Interviewer: The target is a DUF551 domain-containing protein from Enterobacterales: MSWISVDDELPKVTRSFELFIINSDKGIGVAYYSPHDGFKNVHINGSVQHSHHDITHWMQLPHPPASK

The starting antibody Fv, numbered sequentially along each chain, is: VH: EVQLVESGAEVKKPGASVKVSCKASGYTFTHRFIHWVRQAPGQRLEWMGWIKPSNGDTKYSQKFQDRVTITRDTSASTAYMELSSLRSEDTAIYYCARGSFRVSGSSNGGGREVLAYWGQGTLVTVSS VL: QSALTQPASVSGSPGQSITISCTGTSSDVGLLDYVSWFQQHPGKAPKLMLYDVSERPSGVSSRFSGSKSGNTASLTISGLQAEDEADYYCSSFADPYDPVFGGGTKLTVL

Modelled complex:
Amino acid sequence: MSWISVDDELPKVTRSFELFIINSDKGIGVAYYSPHDGFKNVHINGSVQHSHHDITHWMQLPHPPASK
Amino acid sequence: EVQLVESGAEVKKPGASVKVSCKASGYTFTHRFIHWVRQAPGQRLEWMGWIKPSNGDTKYSQKFQDRVTITRDTSASTAYMELSSLRSEDTAIYYCARGSFRVSGSSNGGGREVLAYWGQGTLVTVSS
Amino acid sequence: QSALTQPASVSGSPGQSITISCTGTSSDVGLLDYVSWFQQHPGKAPKLMLYDVSERPSGVSSRFSGSKSGNTASLTISGLQAEDEADYYCSSFADPYDPVFGGGTKLTVL
Repeated sequence: MSWISVDDELPKVTRSFELFIINSDKGIGVAYYSPHDGFKNVHINGSVQHSHHDITHWMQLPHPPASK
Repeated sequence: EVQLVESGAEVKKPGASVKVSCKASGYTFTHRFIHWVRQAPGQRLEWMGWIKPSNGDTKYSQKFQDRVTITRDTSASTAYMELSSLRSEDTAIYYCARGSFRVSGSSNGGGREVLAYWGQGTLVTVSS
Repeated sequence: QSALTQPASVSGSPGQSITISCTGTSSDVGLLDYVSWFQQHPGKAPKLMLYDVSERPSGVSSRFSGSKSGNTASLTISGLQAEDEADYYCSSFADPYDPVFGGGTKLTVL
């Protein structure tokens, strides 16, 4: 599992509500991504006021555990 | 704090080359492209090219591709722009700039990068 | 393909509102969805005033607002002040990494 730079590639999405792990100047968090809207609903460390995030890298979320 | 600090003003003769440096600080230099943008007196901003500092890959605008070379030194956190075969119309201020995928936490985010950080500019004067 | 067109100049009196337009071509779907606006005073580097059409960076006055309708983005400055006299550029990216700039608009405060 490795970070992907936003300078190399932007996330590829197959559905409108796909989350990614992100690295930013304010820490590691999660965000939605779409090609139309970009990164949105950014959450970093759960406790920080989030404005003007500077996102550098992203990572795919792991597949969820099997439900059955 | 992200900062881009450029080298000092240059005076050159037609036919010479100029190399402008851009030292980055306040972030990990290899994380983002450095762009070069110039502005002749009274003219619009013109994009010249970018470099990906992690591996040295570049892209040049079609206007400048024959005369511009963009390089970097990762150990010095510094990008360079060299413009060769200078002419009087190359008299301009040369800026380095770094992109950002900026997002406001209160609204929908950015779909593309934004040139949020700029160097102070380097005046290059080409005269005989 | 994608050129961004701005009026060469606009003017207004202190306290009034002015609007600067930035018109693109229809050939790049969504280009104006990501428009940024820069203010540039003489001898200074451009300063980011708005991004993503209407988002203000920290420290930018709420007098600066942005909007988009069709293939035209607009920067509106309300409560015009003498310090607002500057050149203003719209910008976007033709693809994720290649910037495009408008020709710039000189704002004069009378």

Designer: All structures and outcomes here are model predictions, plausible but never measured.

Interviewer: With VH p.Arg102Gly and p.Val103Arg, would the complex be more or less stable?

Designer: Less stable, by prediction, with no reliable pose. In CDR-H3, Arg102 only grazes the target, but Val103 nestles against target Phe39, Val42 and Ile55. Arginine probably suits that greasy patch poorly, though glycine may also loosen the loop.

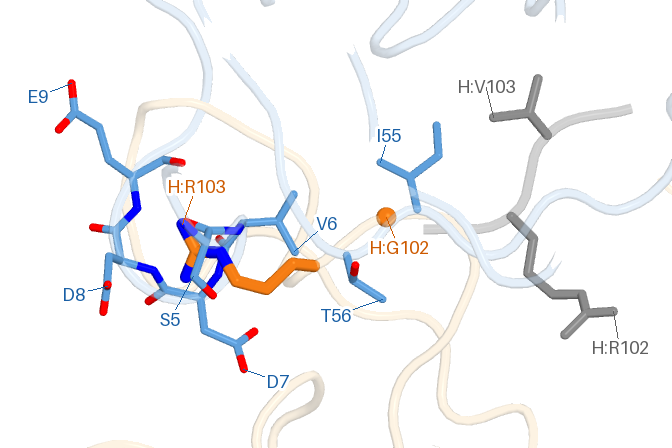
VH p.Val103Arg and p.Arg102Gly, overlaid on the reference pose near target Val6, Asp7 and Ile55, with old side chains gray, new ones orange and target residues blue. These views use one predicted model apiece and draw its polar contacts as dashes; the text counts only contacts that most of the models share.

Interviewer: Can a candidate with VH p.Phe101Tyr and p.Arg112Gly out-bind the reference?

Designer: No, it is predicted to fall short. Phe101 rests against target Val6 and Leu10, while Arg112 has no lasting contact. The candidate's placement is uncertain, so contacts cannot explain the drop.

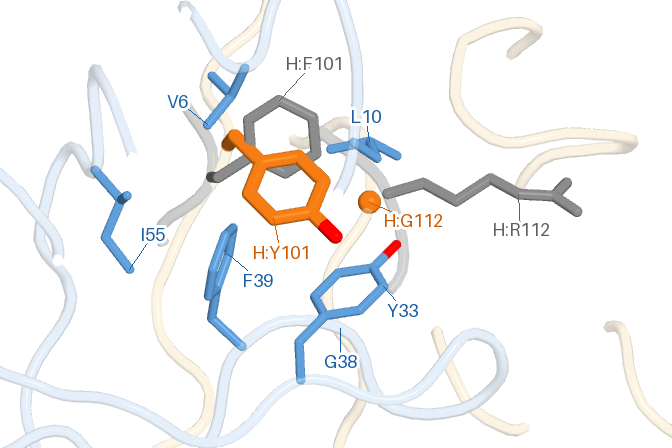
VH p.Phe101Tyr and p.Arg112Gly, with target Val6, Leu10 and Phe39.

Interviewer: How do VH p.His31Val and p.Phe33Tyr affect the binder?

Designer: It probably underperforms the reference. In CDR-H1, His31 leans on target Thr56 and His57, and Phe33 holds target Asp7 through packing and a backbone hydrogen bond. Either mutation might disturb this, but no dependable pose emerges.

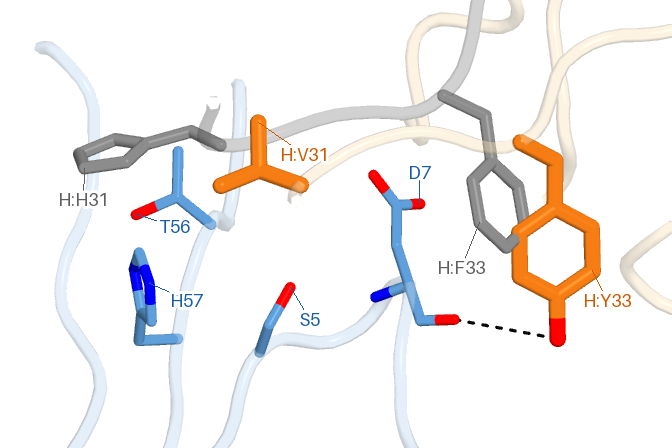
VH p.His31Val and p.Phe33Tyr, with target Asp7, Thr56 and His57.

Interviewer: Suppose VH p.Phe101Tyr and VL p.Tyr51Asn were present. Would binding be poorer?

Designer: No, predicted binding improves, and this becomes the reference. VH Tyr101 keeps the old contacts, adds packing against target Phe39 and Ile55, and hydrogen-bonds to Phe39's backbone. The VL framework mutation gives up target His52, which VH Arg102 now engages. Since p.Phe101Tyr also appeared in a losing pair, context seems to matter.

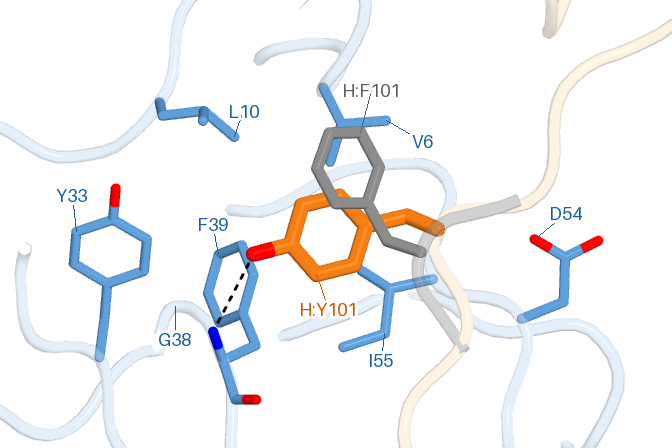
VH p.Phe101Tyr, with target Val6, Leu10, Phe39 and Ile55.

Interviewer: Would VH p.Lys52Arg and p.Arg102Tyr raise or lower stability?

Designer: Lower it, the model suggests, without settling on a pose. Lys52 in CDR-H2 forms a salt bridge with target Asp8, and Arg102 hydrogen-bonds to target His52. Arginine at 52 preserves the charge, so shape may matter, but neither mutation is isolated.

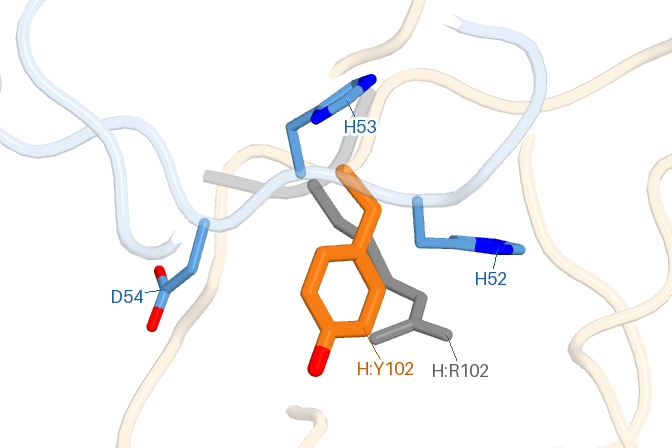
VH p.Arg102Tyr, with target His52, His53 and Asp54.

Interviewer: Can VH p.Arg98Gly, p.Arg102Asn and p.Gly110Asp beat the reference?

Designer: No, predicted binding falls far short, and docking is unresolved. Glycine cannot replace Arg98's salt bridge to target Asp54, and asparagine may not reach target His52. Aspartate at 110 could also repel nearby target Asp37.

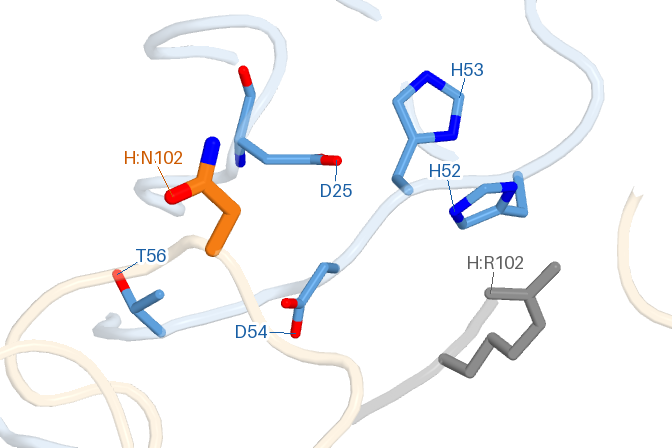
VH p.Arg102Asn, overlaid on the reference pose near target His52 and Asp54.

Interviewer: How would you rate VH p.Arg98Thr with p.Ser107Arg?

Designer: It probably underperforms badly, with no trustworthy pose. Ser107 merely brushes target Asn41, whereas removing Arg98 again takes a positive partner from target Asp54, the likelier cause.

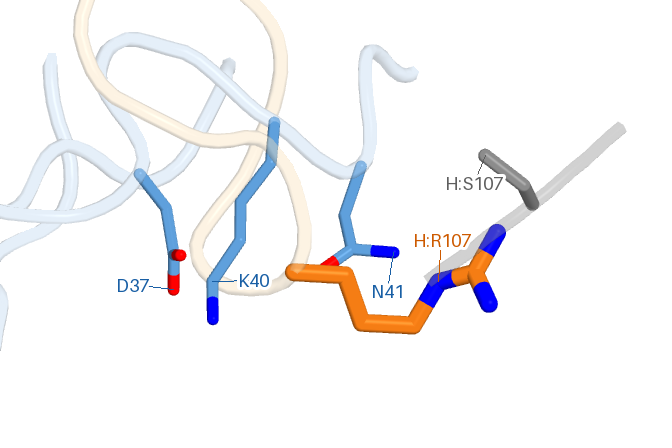
VH p.Ser107Arg, overlaid on the reference pose near target Lys40 and Asn41.

Interviewer: Suppose we have VH p.Arg112Gly and VL p.Tyr34Met. Is the binder poorer?

Designer: No, it is predicted to be better, and both carry forward. VH Arg112 and VL Tyr34 hydrogen-bond to the backbone of target Pro35 and His36, respectively, yet neither replacement holds a steady contact. The contacts don't explain this gain.

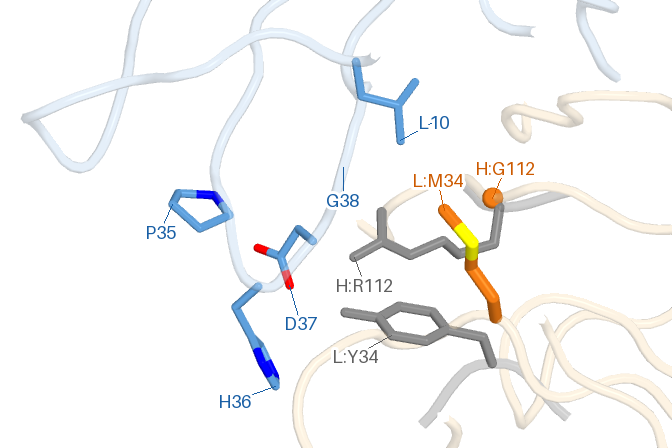
VL p.Tyr34Met and VH p.Arg112Gly, with target Pro35, His36 and Asp37.

Interviewer: With VH p.Arg32Gln, p.Lys52Leu and p.Gly111Lys, is the complex more or less stable?

Designer: Much less stable in the model, which cannot place it reliably. Arg32 and Lys52 form salt bridges with target Asp7 and Asp8, and neutral replacements cannot. Lysine might also crowd the spot where Gly111 pairs with the backbone of target Asp37 and Phe39.

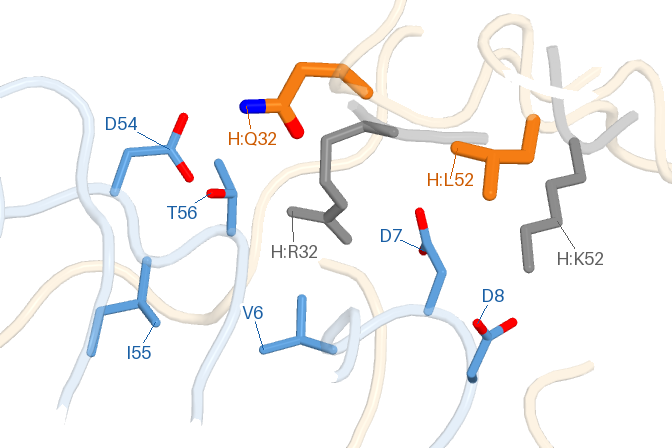
VH p.Arg32Gln and p.Lys52Leu, overlaid on the reference pose near target Asp7 and Asp8.

Interviewer: Could VH p.Ser100Thr with p.Arg102Asn out-bind the reference?

Designer: No, it is expected to trail far behind, its pose uncertain. Ser100 hydrogen-bonds to target Asp54, and Arg102 lies against target His52. Threonine's extra methyl may not fit, or asparagine may cover the histidine poorly.

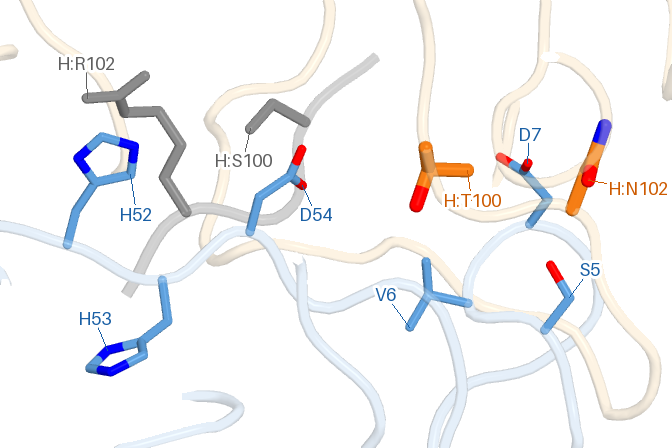
VH p.Arg102Asn and p.Ser100Thr, overlaid on the reference pose near target His52 and Asp54.

Interviewer: Evaluate VH p.Phe33Tyr, p.Val103Phe and p.Gly109Trp.

Designer: This candidate probably does far worse, and no clear pose appears. All three add bulk: at 33 beside target Asp7, at 109 near target Lys40, and at 103 against target Phe39, Val42 and Ile55. Crowding is plausible.

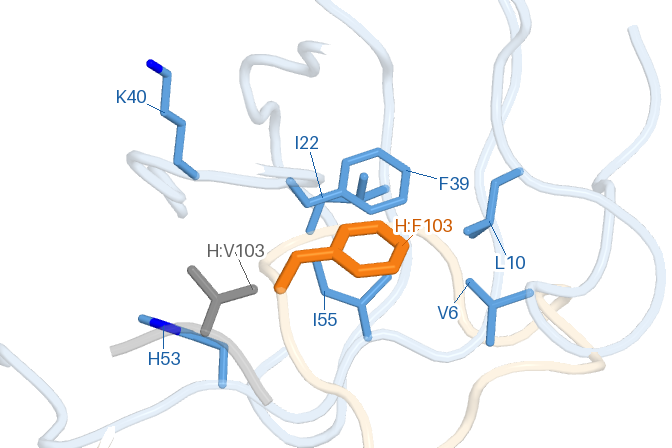
VH p.Val103Phe, overlaid on the reference pose near target Phe39 and Ile55.

Interviewer: Suppose VH p.Tyr101Phe joined VL p.Met34Tyr and p.Asn51Tyr. Would binding be poorer?

Designer: Yes, the prediction is poorer. VH Phe101 still touches target Val6, Leu10 and Phe39 but loses the backbone hydrogen bond with target Ile55. The restored VL tyrosines contribute little contact. These reversions favor the earlier mutations as a group.

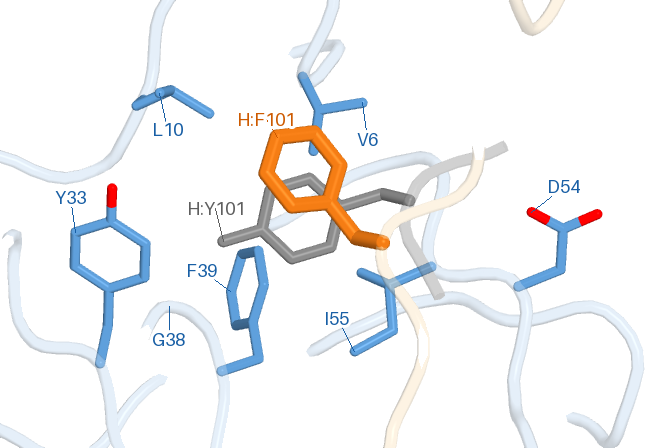
VH p.Tyr101Phe, with target Val6, Leu10, Phe39 and Ile55.

Interviewer: Would VH p.Gly109Pro, p.Gly110Asn and p.Tyr117Pro make the complex more or less stable?

Designer: Far less stable, by prediction, with its arrangement unclear. The glycines skim target Lys40, and Tyr117 skims target Asp54. With so little contact at stake, I suspect that adding prolines and removing glycines distorts CDR-H3.

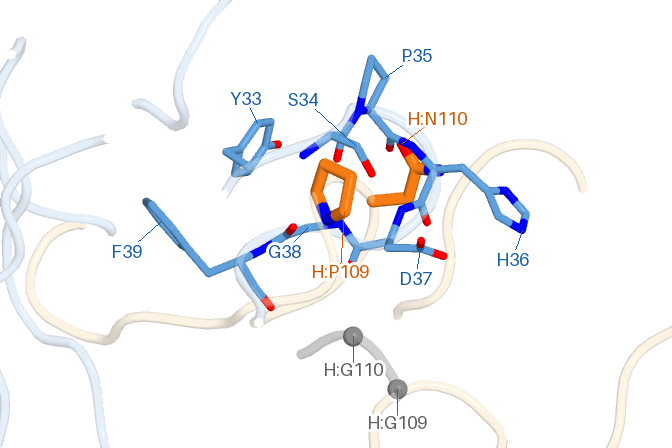
VH p.Gly109Pro and p.Gly110Asn, overlaid on the reference pose near target Asp37 and Phe39.

Interviewer: Can VH p.Tyr101Arg with p.Gly110Ser surpass the reference?

Designer: No, modelled binding falls short. Arg101 retains target Val6, Leu10 and the Ile55 backbone bond but loses Phe39, suggesting that a ring fills this hydrophobic site better. Ser110, like glycine, makes only glancing contact.

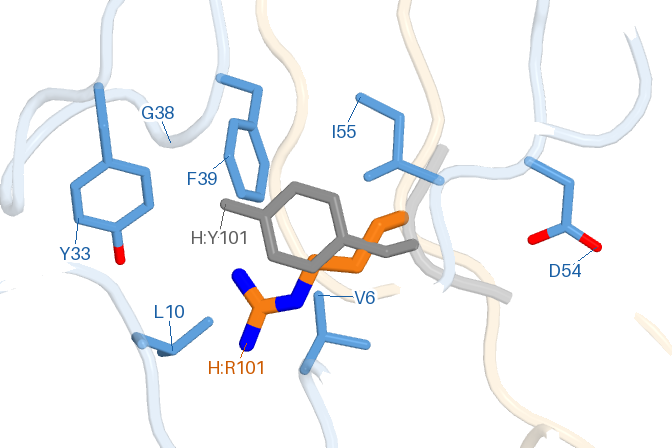
VH p.Tyr101Arg, with target Val6, Leu10 and Phe39.

Interviewer: What is the effect of VH p.Phe33Glu and p.Ser106Arg?

Designer: The candidate probably underperforms by a wide margin and lacks a credible pose. Ser106 has no regular partner, but Phe33 sits against target Asp7, where glutamate would likely be repelled.

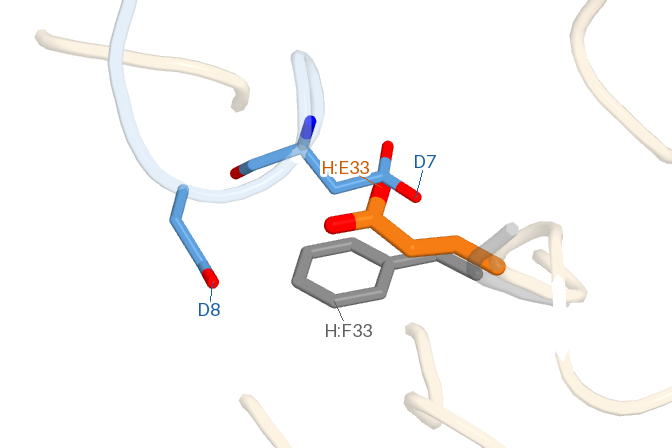
VH p.Phe33Glu, overlaid on the reference pose near target Asp7 and Asp8.

Interviewer: Suppose VH p.Ser104Gly and p.Ser106Gly came with VL p.Tyr97Phe. A poorer binder?

Designer: Yes, a much poorer one is predicted. In CDR-L3, Tyr97 touches target Asp7 and hydrogen-bonds to target Glu9's backbone. Phenylalanine, lacking the hydroxyl, loses that bond and touches target Asp8 instead. The VH serines make little contact, though glycines could slacken their loop.

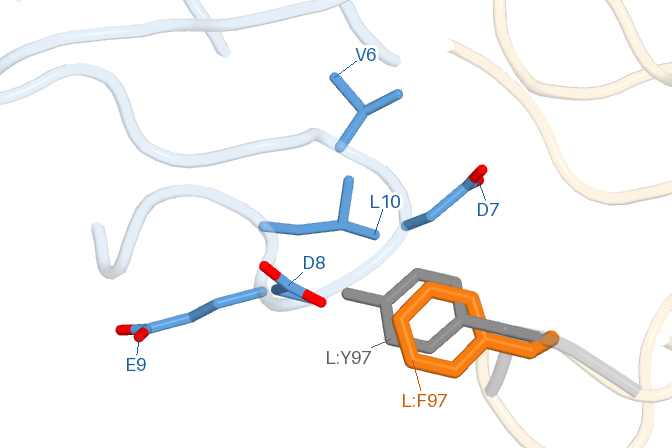
VL p.Tyr97Phe, with target Asp7, Asp8 and Glu9.

Interviewer: With VH p.Lys52Trp and p.Asn108Tyr, does stability rise or fall?

Designer: It is predicted to fall sharply, leaving the pose undetermined. Asn108 only grazes target Lys40 and Asn41, so losing Lys52's salt bridge to target Asp8 seems the likelier cause.

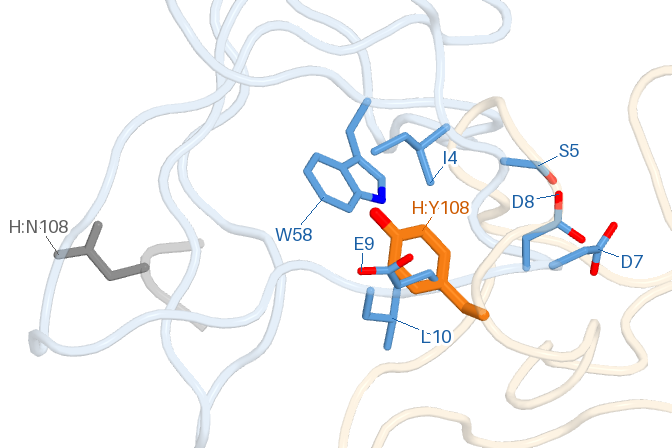
VH p.Asn108Tyr, overlaid on the reference pose near target Asp7, Asp8 and Glu9.

Interviewer: Can VH p.Phe33Met, p.Gly99Phe and p.Arg102Tyr out-bind the reference?

Designer: Yes, by a large predicted margin, and all three stay. Met33 preserves the hold on target Asp7, and Phe99 adds packing there that glycine lacked. Tyr102 covers target Asp54 as well as His52. Fuller packing may explain the gain, but no single mutation earns the credit, and p.Arg102Tyr earlier lost alongside p.Lys52Arg.

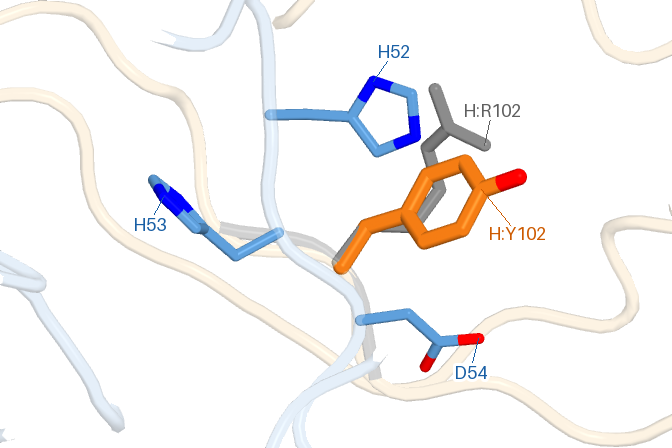
VH p.Arg102Tyr, with target His52, His53 and Asp54.

Interviewer: Which design is best overall?

Designer: That one, predicted to bind far better than the start, with a confidently modelled interface. It carries VH p.Phe33Met, p.Gly99Phe, p.Phe101Tyr, p.Arg102Tyr and p.Arg112Gly, plus VL p.Tyr34Met and p.Tyr51Asn: VH: EVQLVESGAEVKKPGASVKVSCKASGYTFTHRMIHWVRQAPGQRLEWMGWIKPSNGDTKYSQKFQDRVTITRDTSASTAYMELSSLRSEDTAIYYCARFSYYVSGSSNGGGGEVLAYWGQGTLVTVSS VL: QSALTQPASVSGSPGQSITISCTGTSSDVGLLDMVSWFQQHPGKAPKLMLNDVSERPSGVSSRFSGSKSGNTASLTISGLQAEDEADYYCSSFADPYDPVFGGGTKLTVL

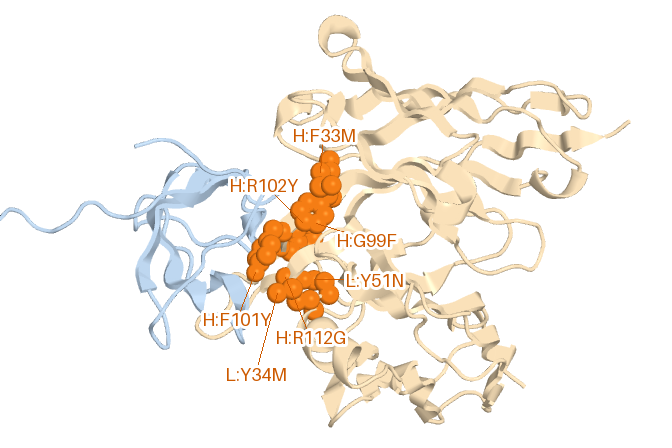
The final complex, with the target pale blue, the binder pale orange and side chains differing from the start as orange spheres.

Interviewer: What does this target want from a binder?

Designer: The predictions favor positive charges facing its aspartates: VH Arg32 for target Asp7 and Asp54, VH Lys52 for Asp8, and VH Arg98 for Asp54, supported by VH Ser100's hydroxyl. Its hydrophobic patch suits an aromatic ring at VH 101 and a compact valine at VH 103, both also bonding backbone to backbone with the target. VH Met33 and Phe99 pack around target Asp7, VH Tyr102 covers target His52, and VL Tyr97 hydrogen-bonds to the target's Val6 to Glu9 loop.

Mutations always came in groups, so individual preferences remain inferences. Still, the predictions argue against removing those salt bridges, placing acids beside target aspartates, enlarging VH Val103, dropping VL Tyr97's hydroxyl, or replacing the glycines at VH 109 to 111.